Testing changes in a nanobody against a DUF4864 domain-containing protein

The target is the DUF4864 domain-containing protein from Marinobacter mobilis, and the binder is a 120-residue nanobody. Residues are numbered sequentially along each chain, not by an antibody scheme.

Target sequence: MPLARTLIPLLLVTTLLMPAGSRAEPSVGLVLPDRQAVHTQTSDFMARVASNQVEAAYQQLRPFLGVASEPFDQSAREADAYFQMVTGQVGQPLASVHLHSDGIGEHFYRETWLQKFNTAAIAWTLTFYRPHDDWKLVGVSYSTDLDALYQPQ
Starting nanobody: QVQLVESGGGLVQPGGSLRLSCAASGFTVSDSLLSWVRQAPGEGFEWVSSIKPDGSVKDGDSAKGRFTTSRDDAKNTLYLQMSNLQPEDTGVYYCATLSVLRDLSLKLSWGQGTQVTVSS

This is the structural model for those sequences.
Amino acid sequence: MPLARTLIPLLLVTTLLMPAGSRAEPSVGLVLPDRQAVHTQTSDFMARVASNQVEAAYQQLRPFLGVASEPFDQSAREADAYFQMVTGQVGQPLASVHLHSDGIGEHFYRETWLQKFNTAAIAWTLTFYRPHDDWKLVGVSYSTDLDALYQPQ
Amino acid sequence: QVQLVESGGGLVQPGGSLRLSCAASGFTVSDSLLSWVRQAPGEGFEWVSSIKPDGSVKDGDSAKGRFTTSRDDAKNTLYLQMSNLQPEDTGVYYCATLSVLRDLSLKLSWGQGTQVTVSS
């Protein structure tokens, strides 16, 4: 184990936990009934990320949470802090690109995206869960370790 | 290898001052963007400030008007001078740097952090 206990690259695998007796409230009129609706939201999220609007991107997805909002809000602040350092080091993002989607039956749906910079790249993963009829956001993460992207699924 | 060691934290009363240091090794501080980041108890990380190779500083909202970020290239050391500290400034302060690797991935490096506690 590296001394990374103090570190975090937050590979922000957000462990979004729903507290007992509390539920994420749906937004007014915002329901994700199918994967196309999910992909519209993930595309809007990644467009905001490509415009260096990371906190606004998180706020756009917040109404679809299937887990407690406080850990998500904390993850949004941490991502904003991290991307302040990234853009200071490597400049503004150039684009985002959808790489692939993956699923576990009709229960989980995950999209992997690449955020491109002139001299660096970051992978994003957005994970949704379908407890009943609608998709709920259960994870947003990013990784600076690109080796996993070369491995076939 | 890149190492960053923070020091200078401690217990201080509201309104007090502290100077944090970050000793760097394995790279030259004037070649990289260096940042201060903090984590309050039970909170996520908050960006405090950054200094670019050309010496320009960008401050986050928490630092404006109270904290000064500087760098001593001869000592390969980053500094954070904090003044008018308040209880909400309590947390662990880290210095951090990003390296761009040959495969275009990014490596974030930071140290163990230094505890700042502001309480009466």

All structures here are computed models, and every effect on binding is an estimate from them that no experiment has tested.

The first variant combined Ser35Met/Leu104Ile. In the starting design, Ser35 in CDR1 sat against the target's Met85, while Leu104 in CDR3 packed on the target's Thr119 and Ala120 and paired backbone to backbone with Ala121. The pair was predicted to impair binding greatly, so the starting design stayed as the incumbent. The model gave no reliable placement for either new residue. Methionine is much larger than serine and may have crowded Met85, but the two changes cannot be separated.

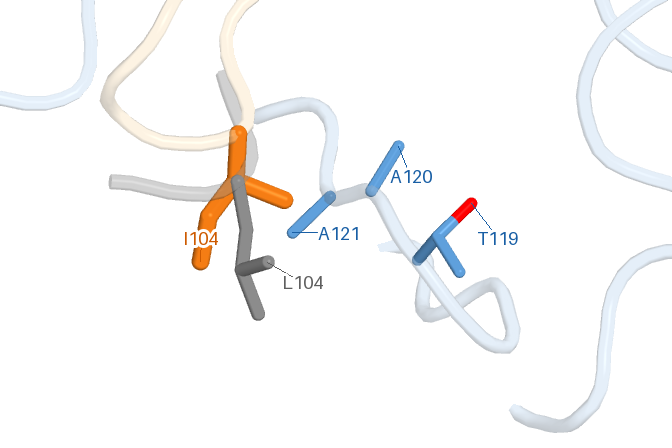
Close-up of Leu104Ile, with the old side chain gray, the new one orange and the target's Thr119, Ala120 and Ala121 blue. The close-ups each come from a single predicted structure, whose polar contacts are dashed; the text goes by what most predictions agree on, which may be fewer bonds.

Next came a single change, Ser105Tyr, also in CDR3, where the small serine rested on the target's Leu146. This variant was predicted to impair binding, and the incumbent was kept. Tyr105 had no dependable position in the model. A plausible reason is size: tyrosine is far bulkier than the serine it replaced.

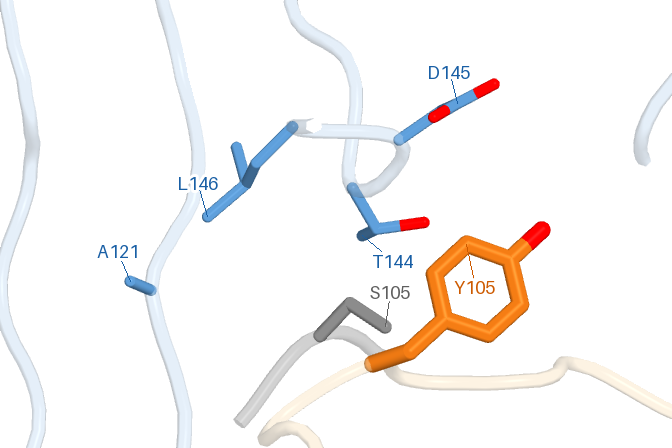
Close-up of Ser105Tyr near the target's Ala121, Thr144, Asp145 and Leu146.

The next variant was Leu33Phe/Ser105Gln. Leu33 in CDR1 packed on the target's Gly88 and Gln89, with a backbone hydrogen bond to Gln89; Ser105 still touched only Leu146. Together the changes were predicted to improve binding, and both were carried forward. Phe33 gave up the backbone hydrogen bond but now reached Met85 as well as Gly88 and Gln89. Gln105 packed on Asp145 and Leu146, and its side chain hydrogen-bonded to the backbone of Leu146 and to Asp147. The likely gain is a larger nonpolar surface at 33 plus a polar group at 105, though their shares are unknown. A few contacts made by the binder's Phe45 and Leu104 were lost.

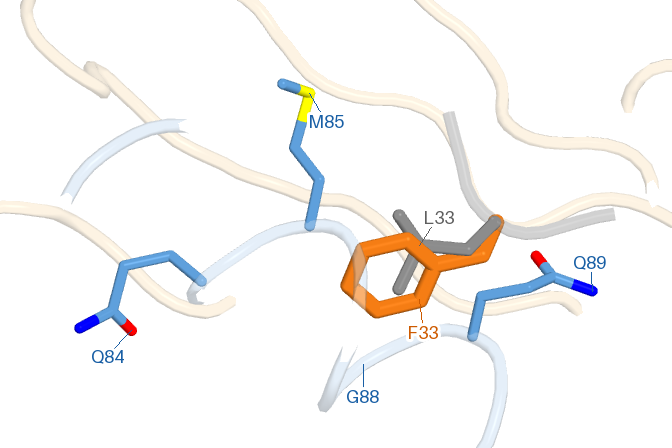
Close-up of Leu33Phe beside the target's Gln84, Met85, Gly88 and Gln89.

Leu98Pro was tried alone. Leu98, in CDR3, packed on the target's Met85, Val86 and Gln89. The change was predicted to impair binding greatly and was dropped. The new proline could not be placed with confidence. Proline restricts the backbone, which may have upset the loop, and it offers less nonpolar surface than leucine.

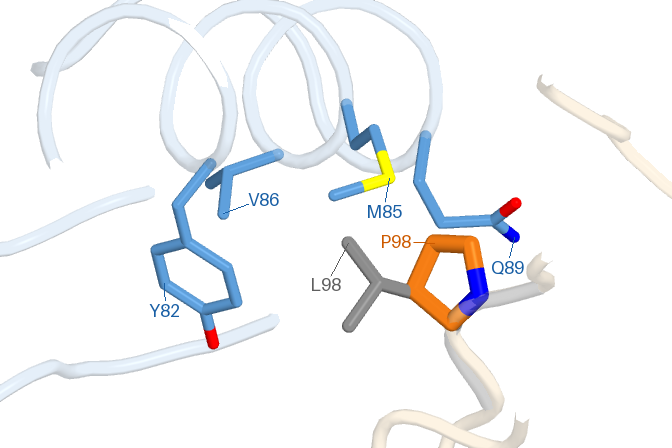
Close-up of Leu98Pro, laid onto the incumbent's pose, with the target's Tyr82, Met85, Val86 and Gln89.

Gln105Lys/Leu108Tyr followed. Gln105 held the contacts just described, and Leu108, at the end of CDR3, packed on the target's Tyr82 and Met85. Binding was predicted to be greatly impaired, leaving the incumbent in place. Neither new side chain had a trustworthy position. A lysine near the target's Asp145 and Asp147 ought to suit them by charge, so charge does not explain the loss, and neither change can be singled out.

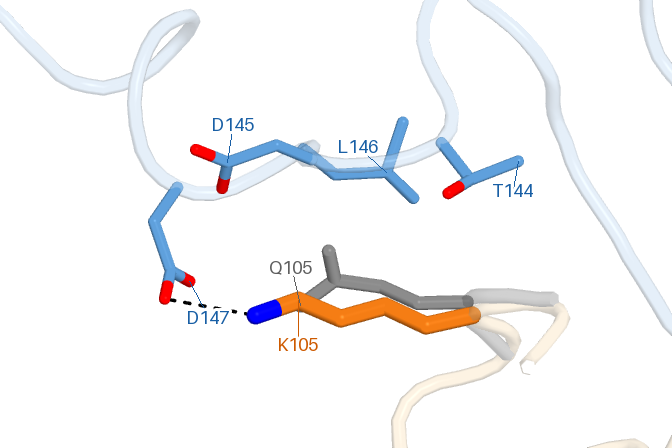
Close-up of Gln105Lys near the target's Thr144, Asp145, Leu146 and Asp147.

Three neighbors in CDR3 were then changed at once: Leu104His/Gln105Val/Leu106His. Leu104 packed on the target's Thr119 and paired with Ala121 through the backbone; Gln105 made its polar contacts; Leu106 packed on Val86, Ala120, Ile122 and Thr144, with a backbone hydrogen bond to Thr144. The variant was predicted to impair binding greatly and was not kept. No clear contacts could be read for the three. Histidine is more polar than leucine, which probably suits the nonpolar surroundings of position 106 poorly.

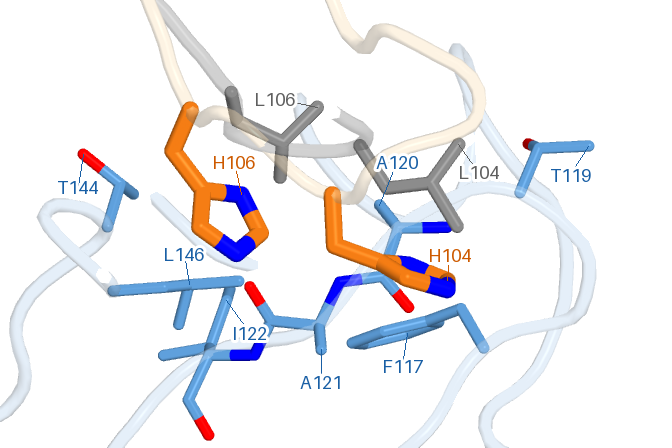
Close-up of Leu104His and Leu106His, laid onto the incumbent's pose, among the target's Phe117, Thr119, Ala120, Ala121, Ile122, Thr144 and Leu146.

Another triple was Ser35Lys/Val100Thr/Leu108Phe. Ser35 and Leu108 both touched Met85 of the target, Leu108 also meeting Tyr82, while Val100 in CDR3 made only marginal contact with Gln89, Val90 and Thr119. Again the prediction was a large impairment of binding, and the incumbent stood. The model was unsure where the new residues went. A charged lysine against nonpolar Met85 is one likely problem, but the other two changes may have contributed.

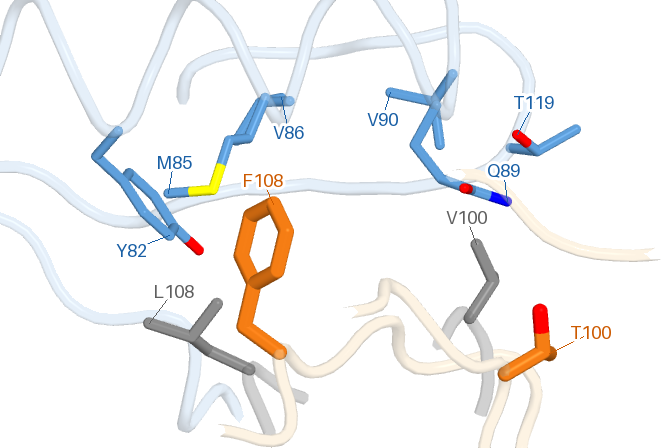
Close-up of Val100Thr and Leu108Phe, laid onto the incumbent's pose, with the target's Tyr82, Met85, Val86, Gln89, Val90 and Thr119.

Then came Lys58Ser/Asp103Gly/Leu104Tyr. Lys58 in CDR2 grazed the target's Gln84. Asp103 in CDR3 lay close to Asp147, a residue of the same charge. Leu104 kept its packing on Thr119 and its backbone pairing with Ala121. This variant was predicted to improve binding and became the new incumbent. Ser58 made no lasting contact and Gly103 only brushed Leu146, while Tyr104 packed on both Thr119 and Ala120 and kept the backbone pairing. Removing the like charge and adding tyrosine's larger surface may both have helped; the model does not divide the credit.

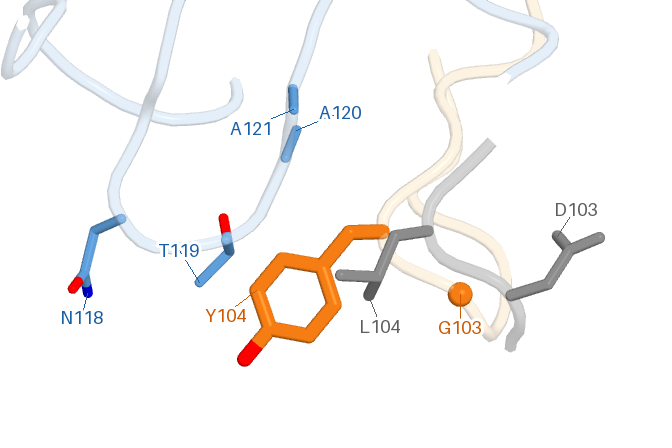
Close-up of Asp103Gly and Leu104Tyr, with the old binder laid onto the new pose, near the target's Asn118, Thr119, Ala120 and Ala121.

Leu98Val/Leu106Glu/Leu108Phe changed three CDR3 leucines, all set against nonpolar parts of the target: 98 on Tyr82, Met85, Val86 and Gln89; 106 on Val86, Ala120, Ile122 and Thr144; 108 on Tyr82 and Met85. Binding was predicted to be greatly impaired, and the changes were discarded. Here the whole pose shifted. Glu106 ended up beside the target's Leu3 and Ala4, Val98 had only slight contact with Ala4 and Met85, and Phe108 packed on Leu7, Tyr82 and Met85. A charged glutamate probably could not stay in the nonpolar site that Leu106 had filled.

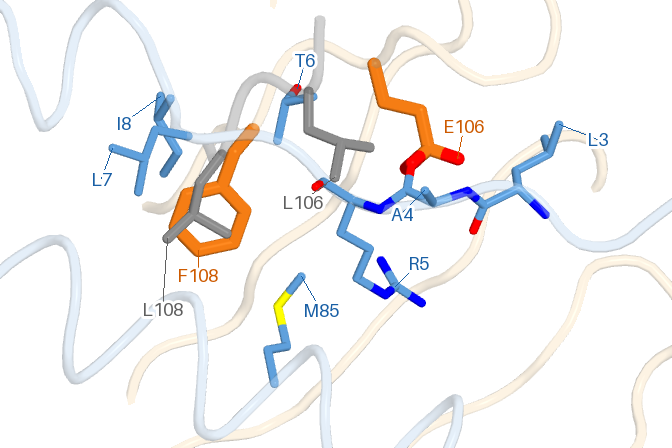
Close-up of Leu106Glu and Leu108Phe, with the old binder laid onto the new pose, near the target's Leu3, Ala4, Arg5, Thr6, Leu7, Ile8 and Met85.

Ala96Phe/Leu106Pro was next. Ala96, at the start of CDR3, barely met the target's Met85, and Leu106 had the contacts already given. The pair was predicted to impair binding greatly, so the incumbent remained. Neither residue settled in the model. Proline cannot supply the backbone N-H that leucine has, a possible handicap where the backbone bonds to Thr144, but Phe96 may share the blame.

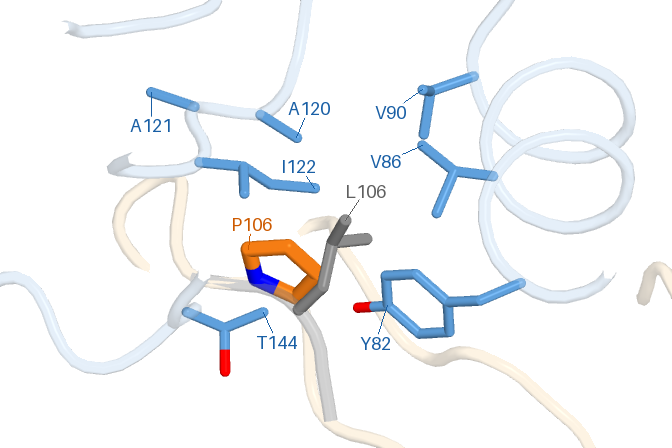
Close-up of Leu106Pro among the target's Tyr82, Val86, Val90, Ala120, Ala121, Ile122 and Thr144.

Leu106Gln then tested that position by itself, with the same packing on Val86, Ala120, Ile122 and Thr144 at stake. Alone, it was predicted to impair binding greatly, and leucine was retained. Gln106 had no well-defined place. Glutamine is close to leucine in size but polar, so polarity is the likelier fault.

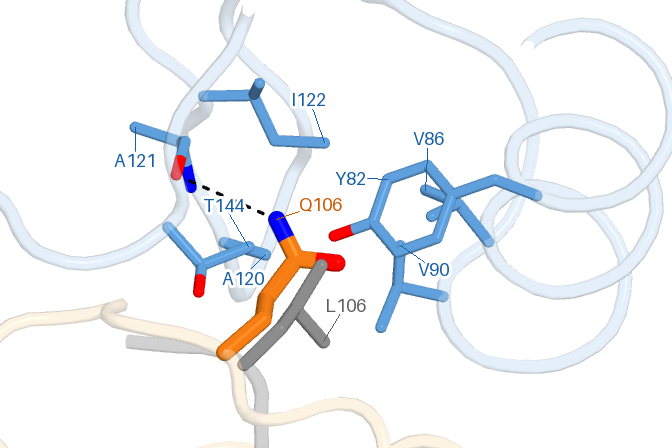
Close-up of Leu106Gln among the target's Tyr82, Val86, Val90, Ala120, Ala121, Ile122 and Thr144.

Leu98Tyr/Val100Ile/Leu106Phe enlarged three CDR3 side chains. Leu98 and Leu106 packed as before, and Val100 still made only faint contact with the target's Gln89, Val90 and Thr119. The prediction was a large impairment of binding, with no change to the incumbent. The new contacts could not be resolved. Added bulk, particularly at Tyr98, may have been too much, though no single change is isolated.

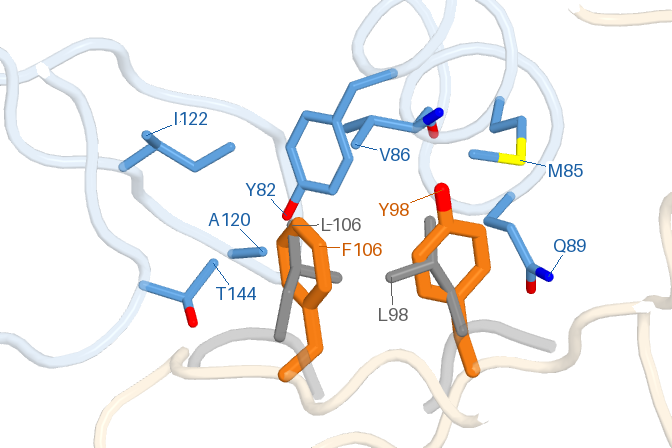
Close-up of Leu98Tyr and Leu106Phe near the target's Tyr82, Met85, Val86, Gln89, Ala120, Ile122 and Thr144.

Ser99Arg was a single change in CDR3, at a serine with no steady contact with the target. It was predicted to improve binding and was carried forward. Arg99 only skimmed the target's Gln89, and neighboring Leu98 lost its packing on Tyr82 and Gln89. These contacts do not explain the gain.

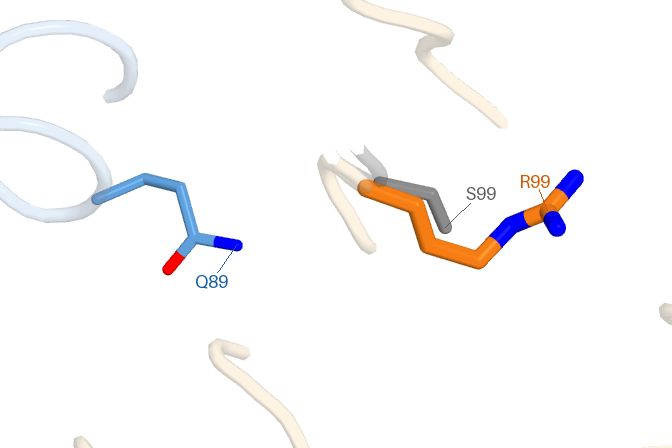
Close-up of Ser99Arg near the target's Gln89.

Ser32Ala/Lys52Arg/Pro53Ala spanned CDR1 and CDR2. Ser32 and Pro53 did not touch the target steadily, and Lys52 barely met Gly88. The trio was predicted to improve binding and replaced the incumbent. Arg52's side chain now hydrogen-bonded to the backbone of Gly88, and Leu98 regained Gln89; Ala32 and Ala53 still made no steady contact. The new hydrogen bond is the most visible candidate for the gain, but the changes were not tested separately.

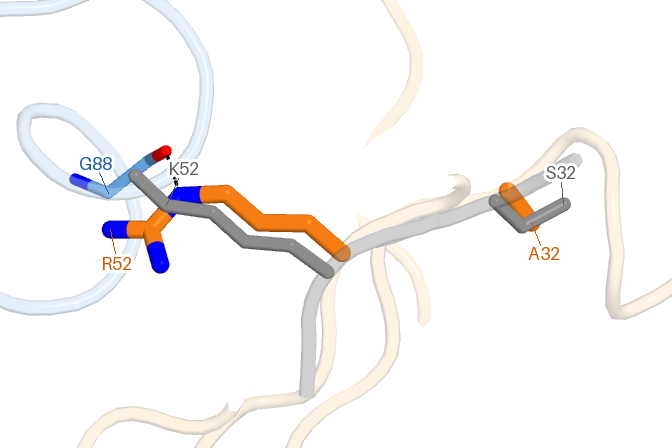
Close-up of Ser32Ala and Lys52Arg near the target's Gly88.

Ser35Asp/Ser50Tyr/Arg52His came next. Ser35 packed on the target's Met85, Ser50 in CDR2 barely touched it, and Arg52 held the backbone of Gly88. Together they were predicted to impair binding greatly, and none was kept. Asp35 still lay against Met85 and Tyr50 packed on Gly88, but His52 lost the hydrogen bond. A charged aspartate beside nonpolar Met85 may also be costly; the combination leaves this open.

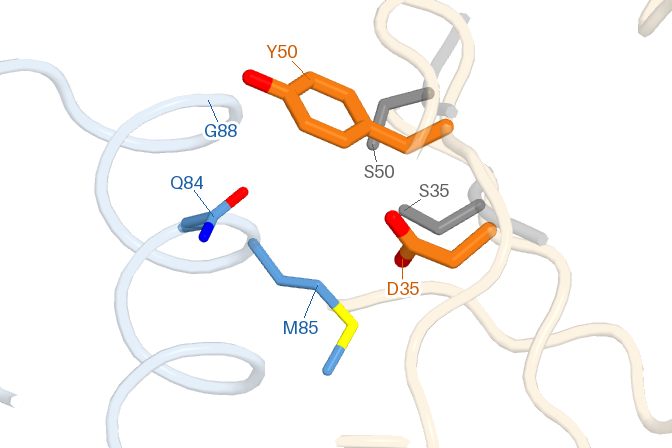
Close-up of Ser35Asp and Ser50Tyr near the target's Gln84, Met85 and Gly88.

In Phe33Asn/Leu98Ile/Leu106Phe, Phe33 started out packed on the target's Met85, Gly88 and Gln89, Leu98 on Met85, Val86 and Gln89, and Leu106 in its usual nonpolar site. The variant was predicted to impair binding greatly and was rejected. Ile98 kept its predecessor's contacts, and Phe106 even added Val90 and Phe117. Asn33, however, touched only Gln89, hydrogen-bonding to its backbone. The loss of nonpolar surface at 33 is therefore the likeliest cause.

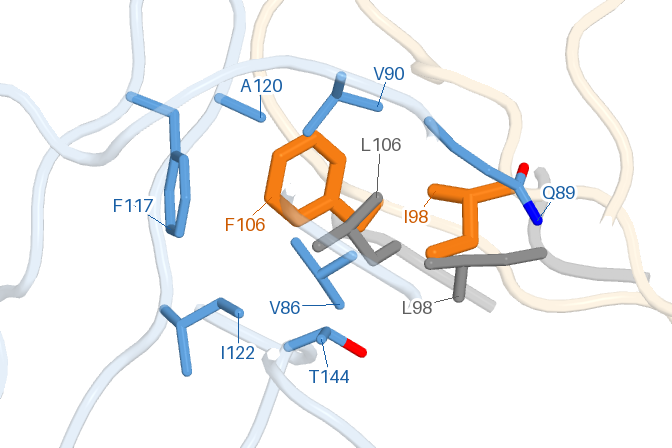
Close-up of Leu98Ile and Leu106Phe near the target's Val86, Gln89, Val90, Phe117, Ala120, Ile122 and Thr144.

Phe33Tyr changed the same CDR1 position alone, starting from the same three contacts. Predicted binding was essentially unchanged, so the incumbent stayed. Tyr33 packed on Met85, Gly88 and Gln89 just as phenylalanine had, which suggests that the aromatic ring matters more here than the added hydroxyl.

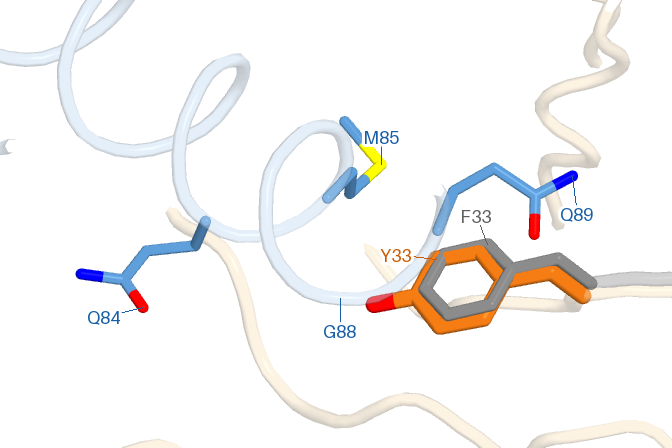
Close-up of Phe33Tyr near the target's Gln84, Met85, Gly88 and Gln89.

Phe33Asn was also made on its own, again replacing the ring that covered Met85, Gly88 and Gln89. By itself it was predicted to impair binding greatly, and Phe33 was kept. Asn33 hydrogen-bonded to the backbone of Gly88 but packed only on Gln89, and Arg52 lost its own hydrogen bond to Gly88. A small polar side chain apparently cannot replace the ring's nonpolar contact.

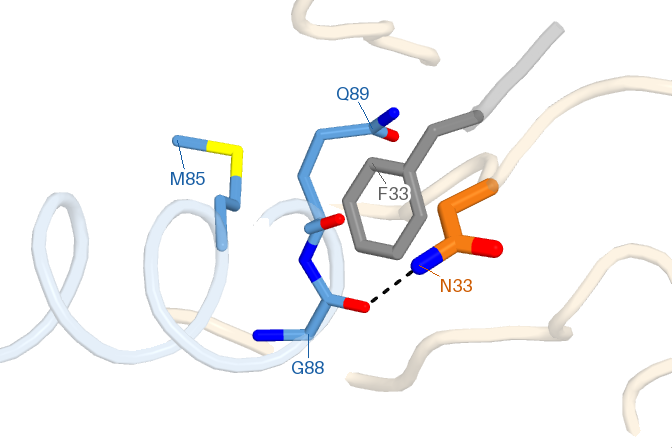
Close-up of Phe33Asn near the target's Met85, Gly88 and Gln89.

The best design overall was therefore the one carrying Ser32Ala, Leu33Phe, Lys52Arg, Pro53Ala, Lys58Ser, Ser99Arg, Asp103Gly, Leu104Tyr and Ser105Gln, with a large predicted improvement in binding over the start.

Final nanobody: QVQLVESGGGLVQPGGSLRLSCAASGFTVSDAFLSWVRQAPGEGFEWVSSIRADGSVSDGDSAKGRFTTSRDDAKNTLYLQMSNLQPEDTGVYYCATLRVLRGYQLKLSWGQGTQVTVSS

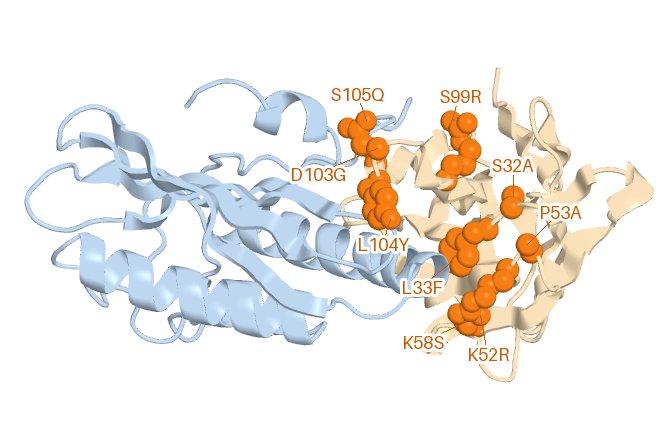
The whole final complex, with the target pale blue, the binder pale orange and the side chains that differ from the start shown as orange spheres.

For this target, the predictions favor a nonpolar core. Position 33 wants an aromatic ring over Met85, Gly88 and Gln89: phenylalanine and tyrosine were equivalent, and asparagine alone was very costly. Position 106 wants a nonpolar side chain among Val86, Ala120 and Ile122. Glutamine alone failed badly there; phenylalanine fitted in one model but was never tested alone. Leucine is the safe choice at 98, where proline alone did great harm, and at 108, where tyrosine and phenylalanine appeared only in losing combinations. Position 35, against Met85, is best left as a small serine, since methionine, lysine and aspartate all came in losing groups.

Around this core, polar groups help at the edges. The predictions favor glutamine at 105, near Leu146 and Asp147, over the bulk of tyrosine, and arginine at 52, reaching the backbone of Gly88. Tyrosine at 104, over Thr119 and Ala120, and glycine at 103, away from the charge of Asp147, came in an improving group, so their separate worth is unproven. Arginine at 99 helped alone, for reasons the contacts do not show. Things to avoid are charged or polar side chains in the nonpolar core, proline at 98, and an acidic residue facing Asp147.